# Reading the interface of a nanobody against 5-hydroxyisourate hydrolase

The target, 5-hydroxyisourate hydrolase from Bacillales: MPSLSTHVLDLHHGIPAQNVKIELFYQQENEPKELITTVITNSDGRCDEQMVTNENWRQGTYELVFHVSDYYKAKNVCLPTPNFLTTVPVRFNMTESPSHYHVPLLVTPWGYQVYRGS

The starting nanobody: QVQLQESGGGLVQTGGSLRLSCKASGRNFTTVAAAWSRQAPGKQREFVASIIFRDGSTYYSGSVKGRFTVSRDNAKETVYLQMNDLKPEDSAVYYCAAFVLEYSDDYSDVGLYWGRGTQVTVSS

Structure prediction before any mutation:
Amino acid sequence: MPSLSTHVLDLHHGIPAQNVKIELFYQQENEPKELITTVITNSDGRCDEQMVTNENWRQGTYELVFHVSDYYKAKNVCLPTPNFLTTVPVRFNMTESPSHYHVPLLVTPWGYQVYRGS
Amino acid sequence: QVQLQESGGGLVQTGGSLRLSCKASGRNFTTVAAAWSRQAPGKQREFVASIIFRDGSTYYSGSVKGRFTVSRDNAKETVYLQMNDLKPEDSAVYYCAAFVLEYSDDYSDVGLYWGRGTQVTVSS
């Protein structure tokens, strides 16, 4: 069973993005996606909880949904209404190998960059 | 691991110009974005400007827009802040931040590093 982690940096303020809600979904072919868990980033922009566990692990397609608009609203960023970004979805496959998947996100109110780390 | 070195600060008269530099050094990293912030005595550190390396997008605080320009040189891992039409209220310690992709044998991640700062003093 692989592990899954993320790391969110707020480029607009030059800080780790704390208190970002992240939802993990599992996508079966021809099925509605299934919410697996919801986590919140800590003061380092990381999650303390394991998103993938022995109880919920399945090989297949996953999607992380980062609630970036809510984050920037909580930071009192004055943005046009409606906000350009709402959530940021990142869809990827997971298999038994490698043993770890790291999916960091760099975000601004106007865009994002996503990477596969390890 | 990644070290940032700011340079180019100093004393300048109102209306003058300065160019700050920030060089990232170390191993096993690639800079993907950079930012400048500043802190005047008794004030909170505030955002000045940023640049995204992939597409060259730049962002400026309202207080410096039109007077300051952030840019970069990929070959040297160096970021610049050109400051024109300087005012006494621009006096501060200027800090560089770099957003990097970094790795080791068993690890890769995004990182955020800050420099020690360079003093800019604008006399009236």
């Amino acid at each position: 069973m692989p592990s899954l982690s993320t790391h969110v940096l707020d480029l607009h303020h030059g800080i780790p993005a704390q208190n970002v809600k992240i939802e993990l979904f599992y996508q079966q072919e021809n099925e509605p996606k299934e919410l697996i868990t919801t986590v919140i980033t800590n003061s380092d922009g990381r999650c303390d909880e394991q998103m993938v566990t022995n109880e919920n692990w399945r090989q297949g397609t996953y999607e992380l949904v980062f609630h970036v608009s809510d984050y920037y609203k909580a930071k009192n960023v004055c943005l046009p209404t409606p906000n350009f970004l709402t959530t940021v979805p990142v869809r990827f496959n997971m298999t038994e190998s490698p043993s770890h998947y790291h999916v960091p996100l760099l975000v601004t109110p106007w865009g994002y960059q996503v990477y596969r780390g390890s | 691991q990644v070290q940032l070195q700011e340079s180019g600060g100093g004393l300048v008269q109102t209306g003058g110009s300065l160019r700050l530099s920030c060089k990232a050094s170390g191993r096993n990293f690639t800079t993907v974005a950079a930012a400048w912030s500043r802190q005047a005595p008794g004030k909170q550190r505030e955002f000045v400007a940023s640049i995204i390396f992939r597409d060259g997008s730049t962002y400026y605080s309202g207080s410096v827009k039109g007077r300051f320009t952030v840019s970069r040189d990929n070959a040297k891992e160096t970021v610049y802040l050109q400051m024109n039409d300087l005012k006494p209220e621009d006096s501060a310690v200027y800090y560089c931040a770099a957003f990097v992709l970094e790795y080791s044998d068993d690890y890769s991640d995004v990182g955020l590093y800050w420099g020690r700062g360079t003093q800019v003093t604008v006399s009236s």

The site consists of target strands carrying H7, L9, H102, P104, L106 and Y115, plus neighboring loops. The binder's CDR3 supplies most contacts: F99 and V110 cover hydrophobic side chains, while D109 forms a salt bridge with target R46. Numbering is sequential along each chain and follows no antibody scheme.

All structures and outcomes here are computed predictions, and none has been measured. Each variant is compared with the parent sequence, the best design up to that point.

## 1. R54W

Binder R54, in CDR2, only grazes target Q113 and Y115. Tryptophan here is predicted to weaken binding. Its ring packs against target L11, L106, Y112 and Q113, so the added contacts do not explain the result. The parent sequence stands.

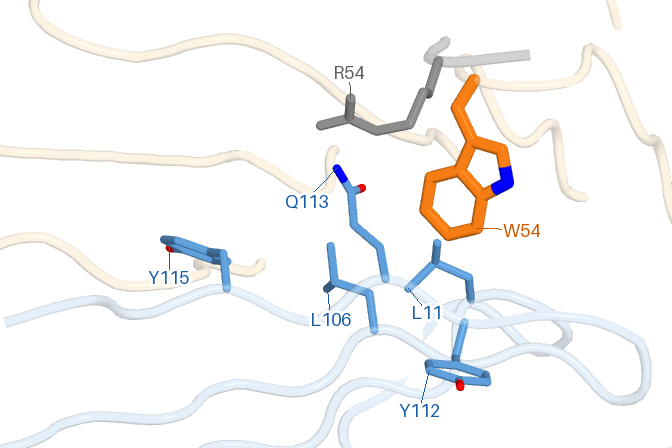
R54W is shown near target L11, L106, Y112, Q113 and Y115, with the old side chain gray, the new one orange and target residues blue. The close-ups each come from a single predicted structure, whose polar contacts are dashed; the text follows the consensus of the predictions, so the two can differ.

## 2. Y107S

In CDR3, binder Y107 brushes target R46 and S118. The serine variant outperforms in silico and becomes the parent sequence. S107 hardly meets target S118, but binder V32 now packs on target Y115. Removing a bulky, little-used ring may let the loops settle better.

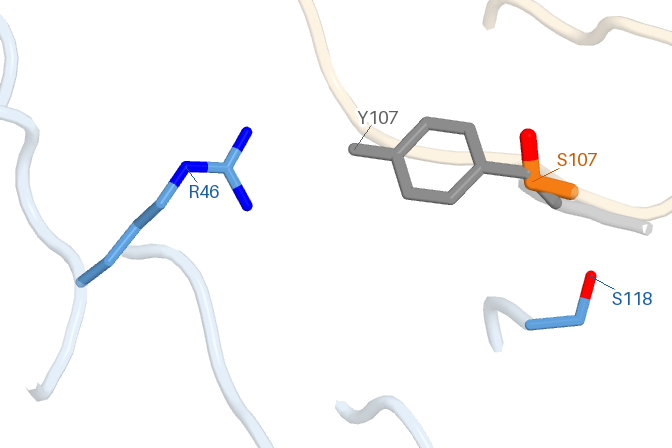
Y107S is shown with target R46 and S118.

## 3. S108R and D109L

Binder S108 hydrogen-bonds to target S118, while D109 hydrogen-bonds to target H7 and H102 and pairs with R46. Replacing both is expected to hurt badly, and the pair is dropped. No reliable bound arrangement emerges. Losing an acid and adding a base near target R46 is a plausible cause.

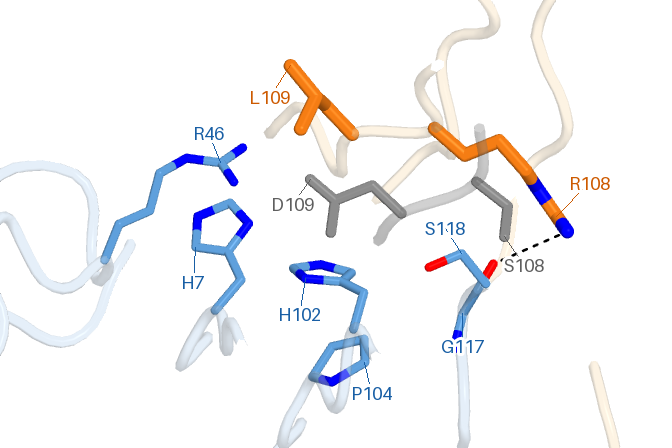
S108R and D109L are shown with target H7, R46, H102, P104, G117 and S118.

## 4. A33P, L101K and S107G

Binder A33, in CDR1, rests on target L11, L101 rests on Y115, and S107 skims S118. Together, these substitutions are predicted to diminish binding sharply, so none is kept. The binder's placement becomes uncertain. Proline and glycine may disturb the loop shapes, and lysine adds charge at a hydrophobic contact.

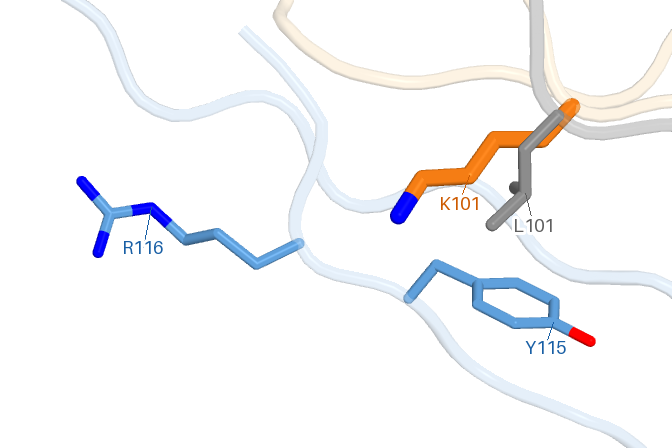
L101K is shown near target Y115 and R116, with the variant overlaid on the parent's pose.

## 5. D106N, S108R and G111L

Binder D106 and G111 lie at the fringes of target S118 and L9, respectively, while S108 bonds to S118. This variant underperforms heavily in silico and is discarded. R108 bonds to target Y115 and G117 instead, and N106 and L111 make little contact. Binder F99 loses target L106 and D109 stops packing on H7, suggesting that CDR3 has shifted unfavorably.

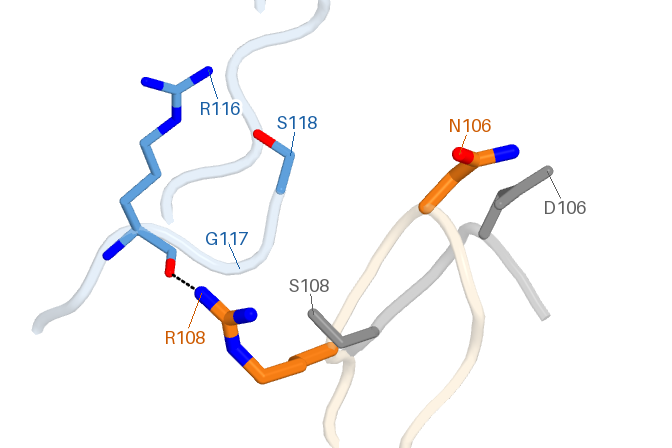
S108R and D106N are shown with target R116, G117 and S118.

## 6. I52F and L112I

Binder I52, in CDR2, packs on target Q113, and L112, in CDR3, on G14 and I15. The pair is predicted to strengthen binding, giving a new parent sequence.

F52 spreads across target L11, L106, T108, Y112 and Q113, while I112 adds L9 and P16. Binder D55 gains a hydrogen bond to target Q113, though L101 leaves Y115. Better hydrophobic coverage probably helps, but neither substitution can be credited alone.

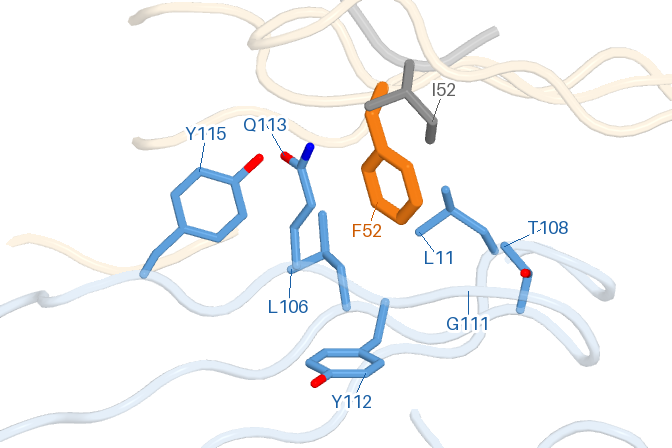
I52F is shown with target L11, L106, T108, G111, Y112, Q113 and Y115.

## 7. D106T

Binder D106 has only a glancing contact with target S118. Threonine leaves predicted binding essentially unchanged and is not adopted. It stays just as peripheral, although binder S108 regains a hydrogen bond to target S118. The charge at this position appears dispensable.

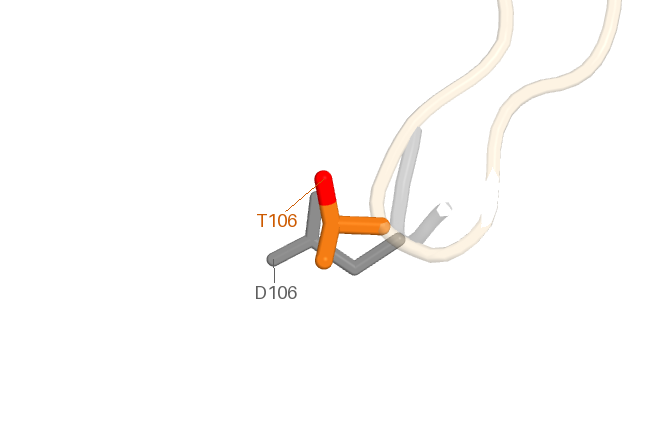
D106T is shown with no target residue close enough to draw.

## 8. F52M, S108Y and V110Y

Binder F52 covers the patch around target L11 and L106, S108 bonds to S118, and V110 packs on L9, P104 and L106 while its backbone bonds to H7. Changing all three is predicted to weaken binding greatly, so the parent sequence stays.

M52 retains only target L11 and Y112. The tyrosines find new contacts, including target H102 and L105, but the bonds to S118 and from position 110 to H7 disappear. Their bulk may displace CDR3.

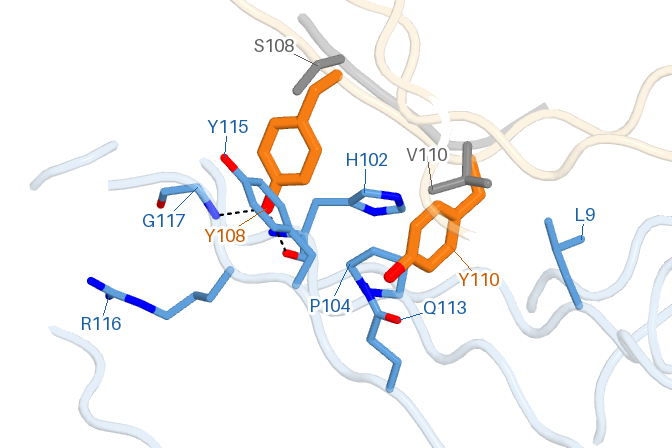
V110Y and S108Y are shown with target L9, H102, P104, Q113, Y115, R116 and G117.

## 9. A35F

Binder A35, in CDR1, lies just within reach of target L11. Phenylalanine is expected to hurt and is set aside. The ring meets target H13 and G14, while binder R54 loses target Y115. There may be too little room beside this target loop for a large side chain.

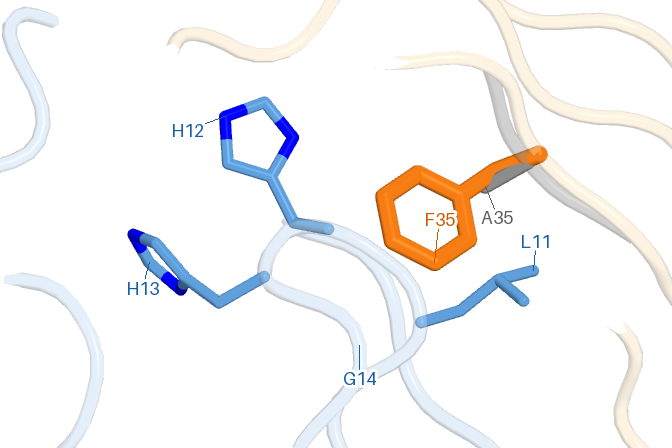
A35F is shown with target L11, H12, H13 and G14.

## 10. F99N and D109Q

Binder F99 lies across target L9, D10, L11 and G14, and D109 engages H7, H102 and R46. A steep loss of binding is predicted for this variant, which is rejected. It has no dependable docked structure. The amides can replace neither a hydrophobic ring nor a negative charge, and either loss could be responsible.

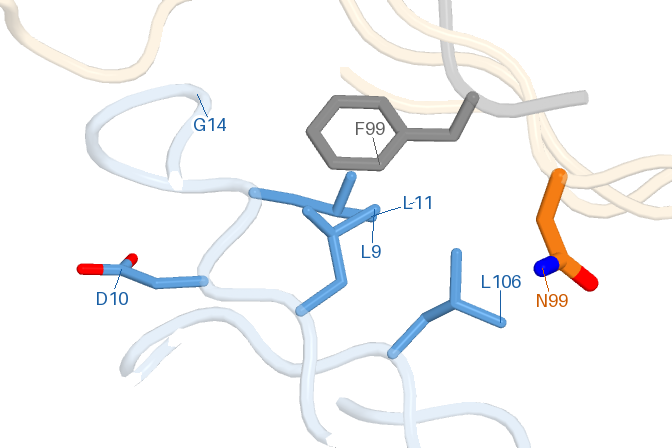
F99N is shown with target L9, D10, L11, G14 and L106.

## 11. V32I

In CDR1, binder V32 leans on target Y115. Isoleucine performs about equally in silico, so valine remains. The longer side chain keeps that contact and reaches target L106. The position seems to tolerate an extra carbon without profiting from it.

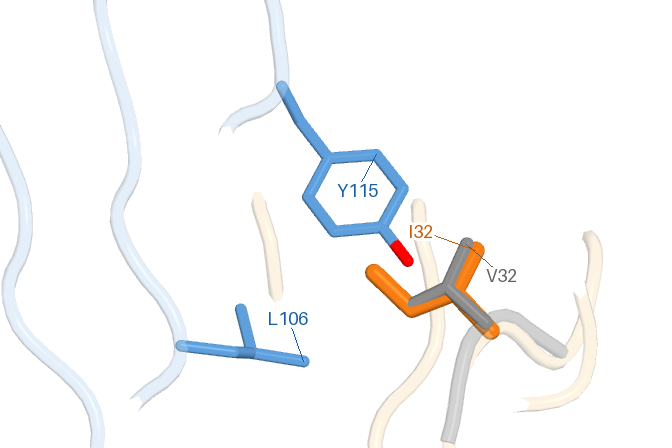
V32I is shown with target L106 and Y115.

## 12. A33N, R54Y and I112Y

Binder A33 contacts target L11, R54 packs on Q113 and Y115 and bonds to the V114 backbone, and I112 covers L9 and G14 through P16. The combination is expected to hurt severely and goes no further. The complex cannot be modelled with confidence. Polarity beside target L11, or either new ring, might disrupt the fit.

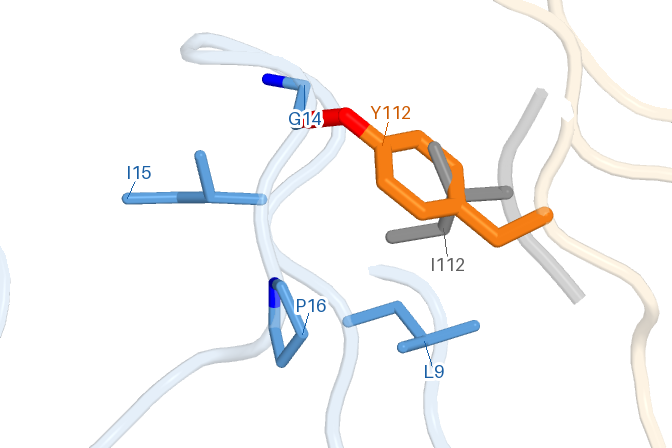
I112Y is shown with target L9, G14, I15 and P16.

## 13. I112W

Binder I112 sits against target L9, G14, I15 and P16. Tryptophan alone is predicted to diminish binding, so isoleucine stays. W112 keeps target L9 and P16 but loses G14 and I15. Binder F99 also leaves target L9, and F52 leaves L106, suggesting that the large ring unsettles packing across the interface.

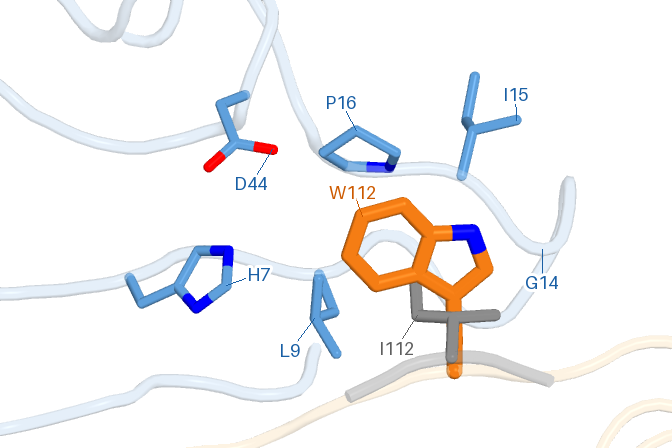
I112W is shown with target H7, L9, G14, I15, P16 and D44.

## 14. S108V and I112K

Binder S108 bonds to target S118, and I112 occupies the patch beside L9. This variant underperforms by a wide margin in silico and is not retained. V108 has no hydroxyl and bonds to the target G117 backbone instead, while K112 loses target L9. A shifted loop and a charge on a nonpolar patch may both contribute.

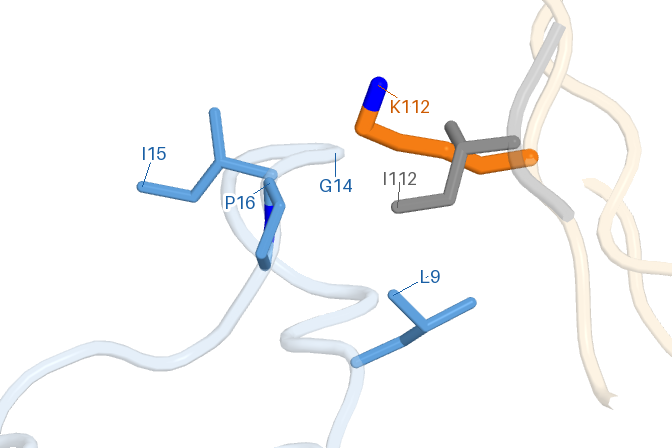
I112K is shown with target L9, G14, I15 and P16.

## 15. S57T, L101F and G111Y

Binder S57 in CDR2, and L101 and G111 in CDR3, have no stable target contacts in the parent sequence. These substitutions are predicted to boost binding and are carried forward.

F101 packs on target Y115 and G117, Y111 just reaches R46, and T57 stays clear of the target. Binder S50 now meets target L11, and S108 regains a hydrogen bond to S118. The new aromatic packing is a plausible explanation, though no variant isolates it.

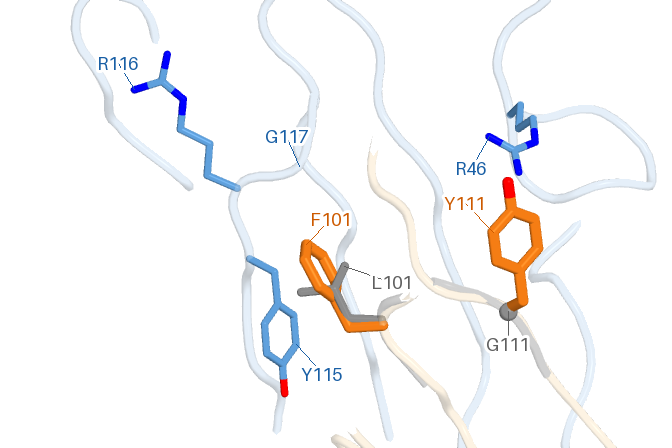
L101F and G111Y are shown with target R46, Y115, R116 and G117.

## What this target wants from a binder

The best design overall: QVQLQESGGGLVQTGGSLRLSCKASGRNFTTVAAAWSRQAPGKQREFVASIFFRDGTTYYSGSVKGRFTVSRDNAKETVYLQMNDLKPEDSAVYYCAAFVFEYSDDSSDVYIYWGRGTQVTVSS

It carries I52F, S57T, L101F, Y107S, G111Y and L112I, and far outperforms the start in silico, with a confidently modelled interface.

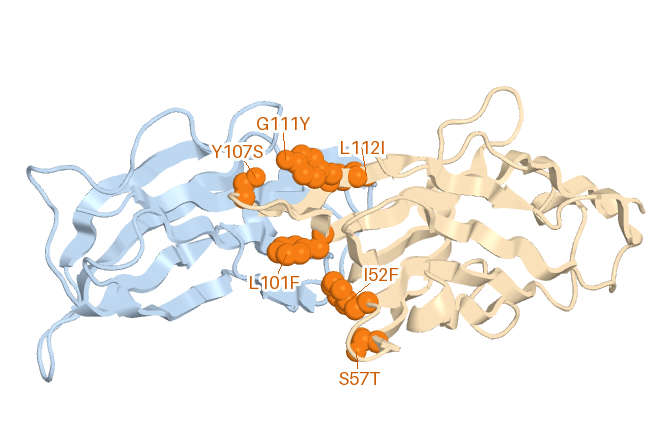
The final complex is shown with the target pale blue, the binder pale orange and the side chains that differ from the start as orange spheres.

The predictions favor hydrophobic coverage of target L9, L11, L106 and Y115. Aromatic side chains at binder positions 52, 99 and 101 provide much of it, supported by compact, branched V32, V110 and I112. They also favor keeping the polar contacts: binder D109 with target H7, H102 and R46, and S108 with target S118. Every variant replacing D109 or S108 fares much worse in silico, although each includes other substitutions.

Small residues appear to suit binder positions 33, 35 and 107, while 32 and 106 tolerate modest changes. The predictions disfavor tryptophan at 54 or 112 and phenylalanine at 35, and less directly, charge on the hydrophobic patches. Added bulk appears useful only where it fills available space and preserves the main contacts around it.